# Minibinder swaps against a DUF6566 domain-containing protein

The target was a DUF6566 domain-containing protein from Pseudomonadota.

Target sequence: MASSLQVGKYLISPIIRTLGPDRWSAAVSIRSGRGSMTHDRVMRLQPVFGNRDDAARHATEHGLAWIDAAGAAPMPSLATP

Starting binder sequence: SYPIYEYEYANGDSLVLIDLPNGDWLIRKTENGEERFYVQPLESPEYEMQRISEEEFERLLREAEQ

The predicted pose of the binder on its target:
């Protein structure tokens, strides 16, 4: 349905559900690992979106924000190596 | 009825997410041809899924529909 996005070891997959005309809800799957060792995290977005593309875009952005906050992009330390 | 989200990964794996009234998610994951069942509580740290048996999955779903 909506396209997934690979970010390092994470696969972000928007999960979009129609609630009727011009009403869409979204969730996002963040998958890590491979084979039988995959781990999935799912997050529900609160807003109801007016179109499918907005729902997918916000779901992807939400997953990206989670990855940044979870430390997938650590900040270099200025104190020591 | 509860919102149900369905997703199929490119490799054929799938997720079915059932959004319960208490905010928990019941999850059926199909991976490598096998079904596994999970619950994700509303305030789960880091959004981790907790594996449960199929019987527990169905029990929780029935309780939510009371």
């Amino acid at each position: 349905m909506a396209s997934s996005l690979q970010v390092g070891k994470y696969l972000i997959s928007p999960i979009i559900r129609t609630l009727g005309p011009d009403r869409w809800s979204a969730a996002v799957s963040i998958r890590s690992g491979r084979g039988s060792m995959t781990h999935d995290r799912v997050m529900r977005l609160q807003p109801v979106f007016g179109n499918r593309d907005d729902a997918a875009r916000h779901a992807t952005e939400h997953g990206l924000a989670w990855i940044d906050a979870a430390g997938a992009a650590p900040m270099p330390s200025l104190a020591t190596p | 009825s509860y919102p149900i989200y369905e997703y199929e990964y490119a490799n054929g794996d799938s997720l079915v997410l059932i959004d319960l009234p208490n905010g928990d998610w019941l999850i059926r994951k199909t991976e490598n041809g096998e079904e596994r069942f999970y619950v994700q509580p509303l305030e789960s740290p880091e959004y981790e899924m907790q594996r449960i048996s199929e019987e527990e999955f169905e029990r929780l779903l029935r309780e939510a529909e009371q």

All structures and binding effects described here came from computational prediction, not from laboratory experiments.

## Step 1: D19Y + W25E

The D19Y + W25E variant was predicted to lose much of the starting design's affinity. On the binder's second strand, Asp19 had formed a salt bridge with the target's Arg44, while Trp25 on the third strand lay against the target's Ala27, Val42 and Arg44. The variant could not be placed reliably, so its contacts were unknown. Losing a charge pair and putting a carboxylate on a partly hydrophobic patch could each have hurt. The starting design was kept.

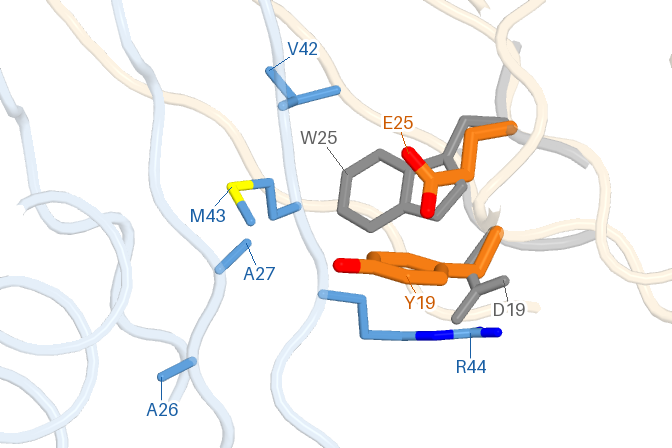
W25E and D19Y overlaid on the earlier pose near the target's Ala27, Val42 and Arg44, with old side chains gray, new ones orange and target residues blue. Throughout, dashed lines are the polar contacts of just the one model drawn; the text counts only contacts that most of the models share.

## Step 2: Y9F + L15F + E48Y

Introducing Y9F + L15F + E48Y gave far looser predicted binding, with no dependable pose. Tyr9, on the binder's first strand, had rested on the target's Leu11 and Arg31 and hydrogen-bonded to its Ser29 and Asp40. The binder's Leu15 had only grazed the target, and its loop residue Glu48 had paired with the target's Arg41. The swaps removed a hydroxyl, added bulk and deleted a charge at once, so none could be singled out. All were dropped.

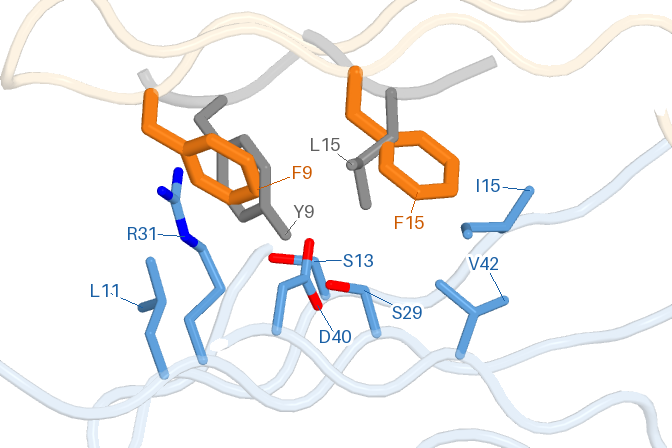
Y9F and L15F beside the target's Leu11, Ser29, Arg31, Asp40 and Val42.

## Step 3: Y5W + Y7M

The Y5W + Y7M swaps boosted predicted affinity and were carried forward. Both lay on the binder's first strand. Trp5 covered the same target residues as the old tyrosine (Ile15, Arg17, Ser25, Ala26 and Ala27) but gave up the hydrogen bond to Ser25. Met7 likewise stayed against the target's Ser13 and Ile15 without the bond to Ser13. A broad indole and a flexible methionine may have fitted this shallow surface well enough to outweigh those bonds, though their separate contributions were unknown.

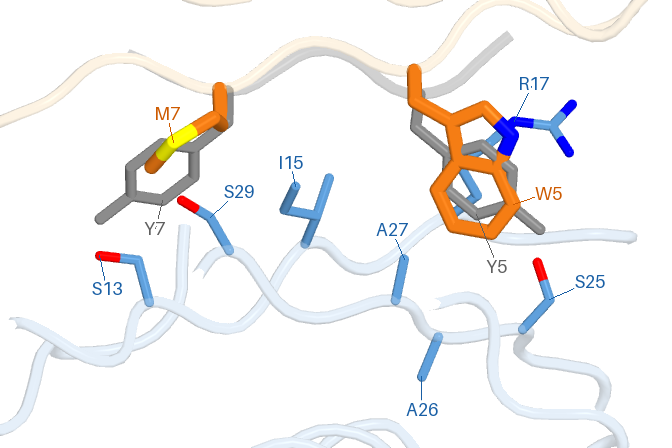
Y5W and Y7M with the target's Ser13, Ile15, Arg17, Ser25 and Ala27.

## Step 4: Y9F + W25H + E31Q

For Y9F + W25H + E31Q, predicted binding deteriorated sharply relative to the best design so far, and the swaps were discarded. No trustworthy pose emerged. Besides losing the Tyr9 hydroxyl, the binder had a smaller, more polar ring where Trp25 had covered the target's Val42. It also had an amide in place of Glu31, which had hydrogen-bonded to the target's Thr38. Any of these might have contributed.

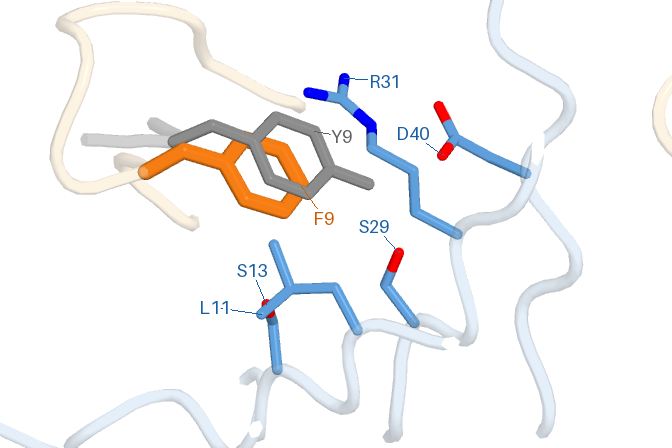
Y9F among the target's Leu11, Ser29, Arg31 and Asp40.

## Step 5: P3K + D24G + Y38D

P3K + D24G + Y38D, placed in the best design so far, shifted predicted binding very unfavorably and left the pose uncertain. The binder's Pro3 had leaned on the target's Arg17, where a lysine might be repelled. Its Asp24 had hardly reached the target's Arg44, and its Tyr38 had made no consistent contact. Glycine and aspartate are both poor strand formers, so the binder's own sheet may have suffered. None of the swaps was kept.

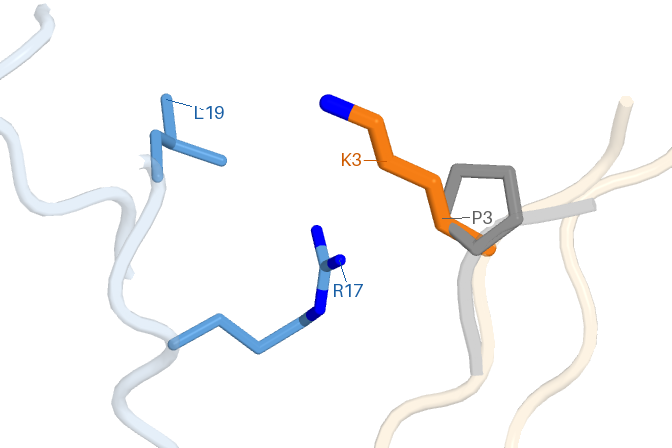
P3K overlaid on the earlier pose near the target's Arg17 and Leu19.

## Step 6: Y9F

Y9F alone appeared to impair predicted binding, so tyrosine stayed. The binder's Phe9 still lay against the target's Leu11 and Arg31, but the hydrogen bonds to Ser29 and Asp40 vanished with the hydroxyl. Elsewhere, the binder's Tyr47 lost contact with the target's Arg41. The hydroxyl therefore seemed useful in this design, although its removal did less damage than the combinations in steps 2 and 4.

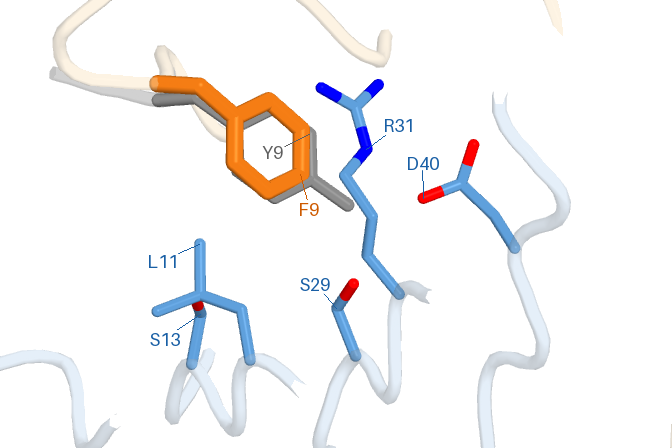
Y9F with the target's Leu11, Ser13, Ser29, Arg31 and Asp40.

## Step 7: D19E + W25F + E46S

The D19E + W25F + E46S variant gained predicted affinity and became the best design so far. The binder's Glu19 kept the salt bridge to the target's Arg44 and, being one methylene longer, also packed against it. Phe25 retained the target's Val42 and Arg44 but no longer reached Ala27. In the binder's loop, Ser46 preserved the backbone hydrogen bond to the target's Arg41, and the binder's Leu15 newly settled against the target's Asp40. Unlike step 1, this kept an acid and an aromatic ring around Arg44, which plausibly mattered, but no single swap could be credited.

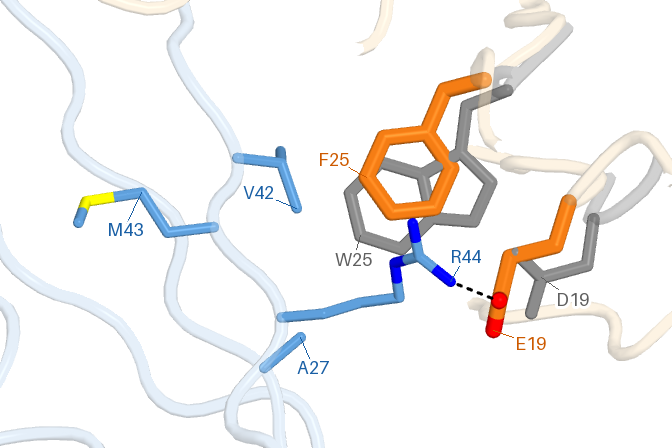
W25F and D19E near the target's Ala27, Val42 and Arg44.

## Step 8: Y9R + E19D

With Y9R + E19D, predicted binding held about steady, and the pair was not adopted. The binder's Arg9 still packed against the target's Leu11 and Arg31, and it traded the tyrosine's hydrogen bonds for one to Ser13. Its long chain and new bond may have offset the like charge of the target's Arg31 nearby. The binder's Asp19 kept the salt bridge to the target's Arg44 but lost the packing, suggesting that charge mattered more than length there.

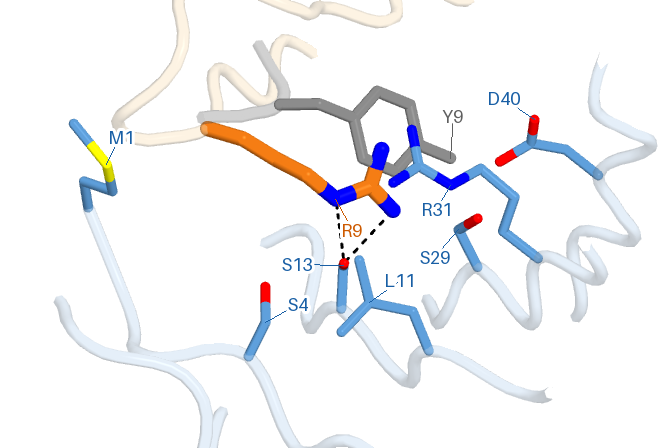
Y9R near the target's Leu11, Ser13, Ser29, Arg31 and Asp40.

## Step 9: E31V

The E31V swap raised predicted affinity and was carried forward. Glu31, on the binder's third strand, had packed against and hydrogen-bonded to the target's Thr38, whereas Val31 merely brushed the loop residues Gly35, Ser36 and Thr38. Meanwhile, the binder's Arg36 gained a hydrogen bond to the backbone of the target's Ser36. Valine's own contacts did not explain the gain. It may have steadied the strand or let the neighboring arginine reach the loop.

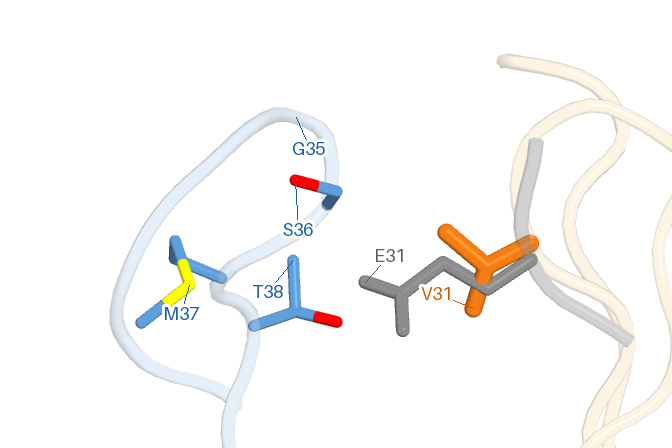
E31V beside the target's Gly35, Ser36, Met37 and Thr38.

## Step 10: I4F + L42R

For I4F + L42R, predicted binding fell below that of the best design so far, and both swaps were dropped. The binder's Phe4 kept the backbone hydrogen bond to the target's Arg17. In a binder loop, Arg42 lost the faint contact that leucine had made with the target's Arg44. New contacts between the binder's Tyr38 and the target's terminal Pro81 did not rescue the variant. The contacts offered no clear reason for the loss.

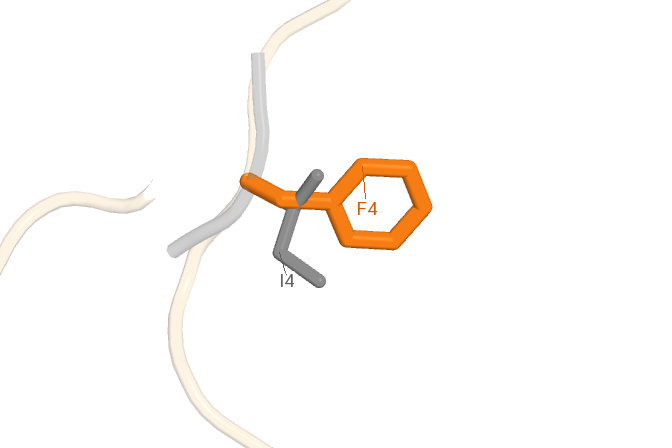
I4F, with no target residue close enough to be drawn.

## Step 11: M7A

M7A, placed in the best design so far, shifted predicted binding unfavorably, so methionine stayed. The binder's Ala7 still touched the target's Ile15 but fell short of Ser13, and new packing of the binder's Val31 on the target's Ser36 did not compensate. Position 7 seemed to need enough length to span both strand residues.

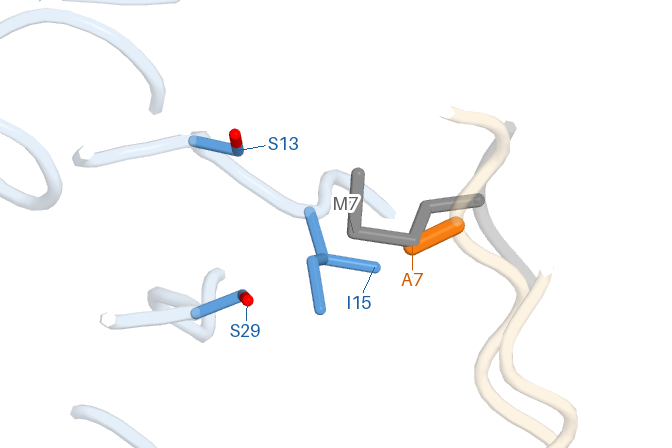
M7A with the target's Ser13, Ile15 and Ser29.

## Step 12: Y9F + L42D + S46N

Y9F + L42D + S46N appeared to have little effect on predicted binding and was not retained. The binder's Phe9 again kept its packing and lost the hydrogen bonds to the target's Ser29 and Asp40. Asp42 on the binder made no lasting contact, and Asn46 maintained the backbone bond to the target's Arg41. Since Y9F had hurt in step 6, either the accompanying swaps offset it or the intervening changes had made the hydroxyl less important.

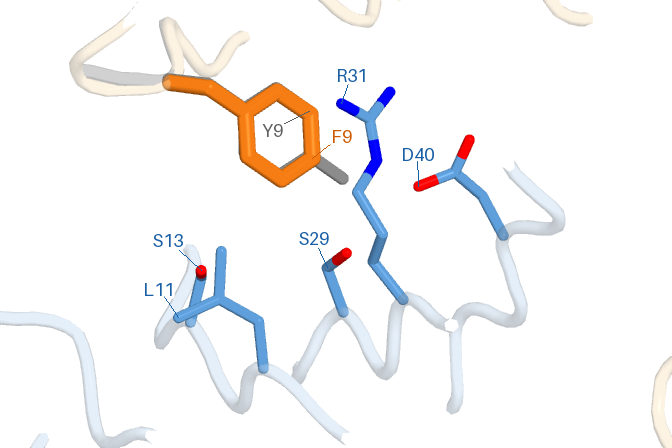
Y9F next to the target's Leu11, Ser29, Arg31 and Asp40.

## Step 13: D13A + E19P

The D13A + E19P variant was expected to lose a great deal of affinity, and it had no reliable pose. The swaps removed the acids from two salt bridges on the binder's second strand, Asp13 with the target's Arg31 and Glu19 with its Arg44. Proline also lacks a backbone NH and may have distorted the strand, so charge and fold effects could not be separated. Both acids were kept.

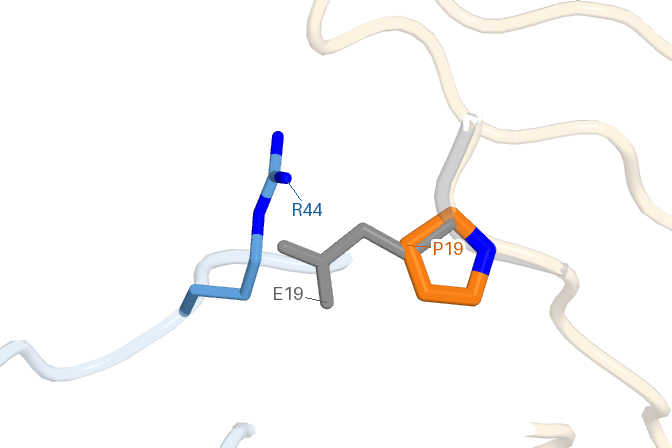
E19P overlaid on the earlier pose beside the target's Arg44.

## Step 14: Y9L + M49Y

Introducing Y9L + M49Y loosened predicted binding severely, and the pair was discarded. The model could not settle on a pose. Leucine offered neither the reach nor the polar tip with which the binder's Tyr9 had engaged the target's Ser29 and Asp40. A rigid ring replacing the binder's loop residue Met49, which had also lain against Asp40, might have crowded that spot.

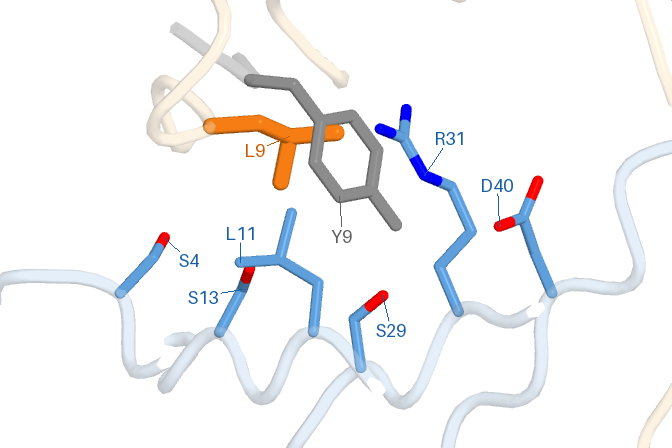
Y9L near the target's Leu11, Ser29, Arg31 and Asp40.

## Step 15: P3E + Y9D

The P3E + Y9D swaps badly compromised predicted affinity and were dropped. The binder's Glu3 formed salt bridges with the target's Arg17 and Arg44, where proline had only skimmed Arg17. Asp9, however, scarcely reached the target's Arg31 and lost the tyrosine's packing and hydrogen bonds. The emptied site was the likelier cause, perhaps aggravated by placing an acid near the target's Asp40.

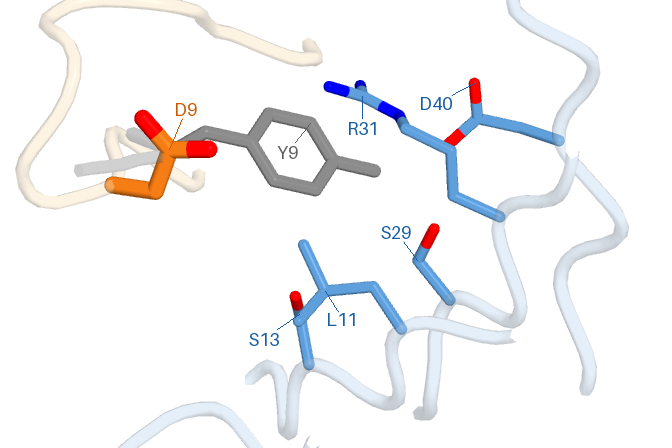
Y9D with the target's Leu11, Ser29, Arg31 and Asp40.

## Step 16: S46D + Y47F

For S46D + Y47F, predicted binding persisted essentially unchanged, and the best design so far stood. The binder's Asp46 made the same backbone bond to the target's Arg41 as glutamate, serine and asparagine had. Its Phe47 packed against the target's Arg41, Met43 and helical Trp66 just as tyrosine did, suggesting that the ring did the work there.

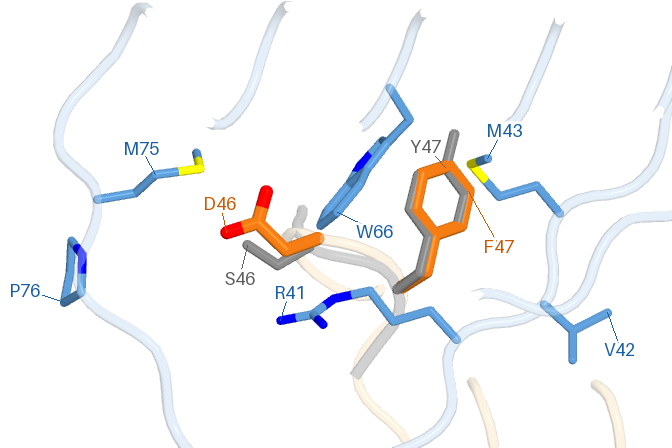
Y47F and S46D near the target's Arg41, Met43 and Trp66.

## Step 17: I4Q

I4Q, placed in the best design so far, moved predicted binding in the unfavorable direction, so isoleucine stayed. The backbone hydrogen bond to the target's Arg17 survived, and the contacts did not account for the loss. As both Phe4 and Gln4 came with poorer predictions, the branched isoleucine may have supported the binder's first strand.

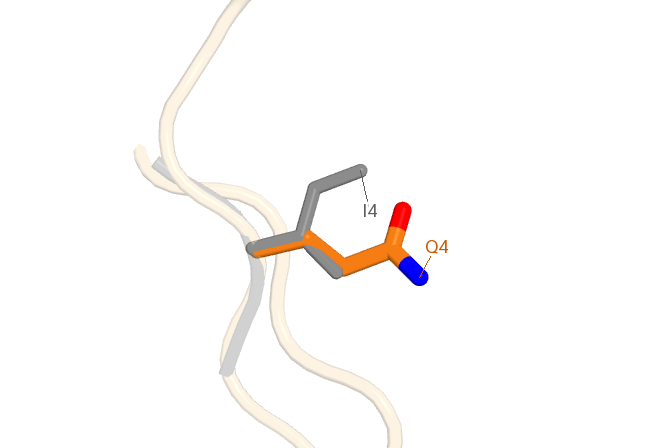
I4Q, with no target residue near enough to be shown.

## Step 18: E6N + L17Q

E6N + L17Q appeared to impair predicted binding greatly, gave no credible pose and was set aside. The binder's Glu6 had only just touched the target's Ile15, whereas Leu17 on its second strand had packed against the target's Val42. A polar amide on that hydrophobic contact was the more obvious suspect, though asparagine could also have weakened the first strand.

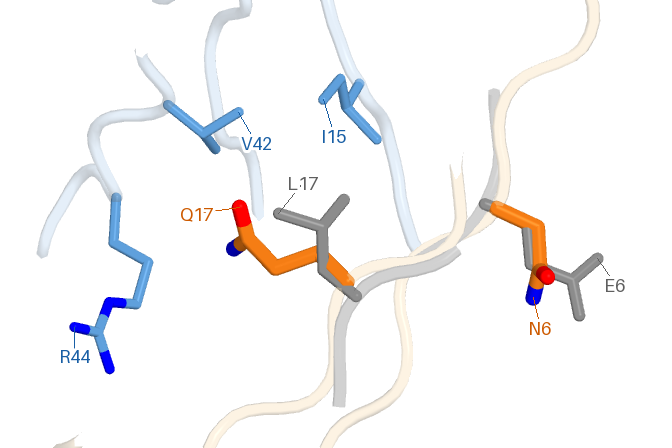
L17Q and E6N overlaid on the earlier pose near the target's Ile15, Val42 and Arg44.

## The final design

The best design overall came from step 9 and carried Y5W + Y7M + D19E + W25F + E31V + E46S. It was predicted to bind far better than the starting design, with a confidently modelled interface.

Final binder sequence: SYPIWEMEYANGDSLVLIELPNGDFLIRKTVNGEERFYVQPLESPSYEMQRISEEEFERLLREAEQ

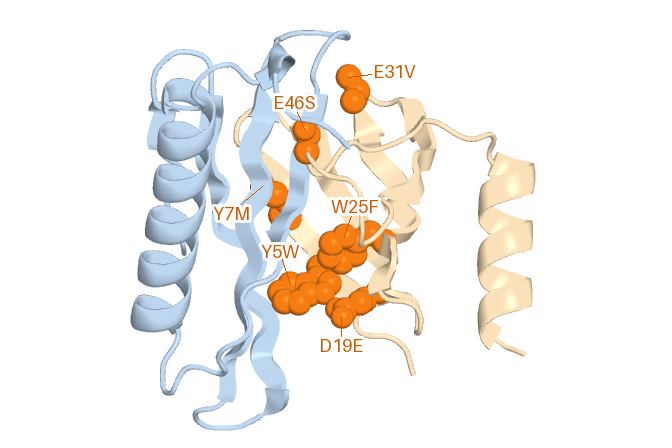
The final complex, with the target pale blue, the binder pale orange and side chains that differ from the start as orange spheres.

## What this target wanted from a binder

The predictions favored broad nonpolar coverage of the target's sheet. The binder's Trp5 lay across the target's Ile15, Arg17 and residues 25 to 27, and Met7 spanned its Ser13 and Ile15. The binder's Leu17 and Phe25 covered the target's Val42, while an aromatic ring at binder position 47 met the target's Arg41, Met43 and Trp66.

Polar contacts completed the modelled interface. Acids at binder positions 13 and 19 paired with the target's Arg31 and Arg44, and the binder's Lys29 paired with the target's Asp40. Position 9 favored a large side chain reaching the target's Leu11 and Arg31. Tyrosine was the safest choice there, with arginine and phenylalanine tolerated in particular combinations. Valine was preferred at position 31 and isoleucine at position 4, while position 46 bonded through the backbone and accepted several polar residues.

The predictions argued against shortening position 7. Shorter side chains at 9, polar ones at 17 or 25 and loss of the acids at 13 or 19 also looked best avoided, although each was tested only alongside other swaps.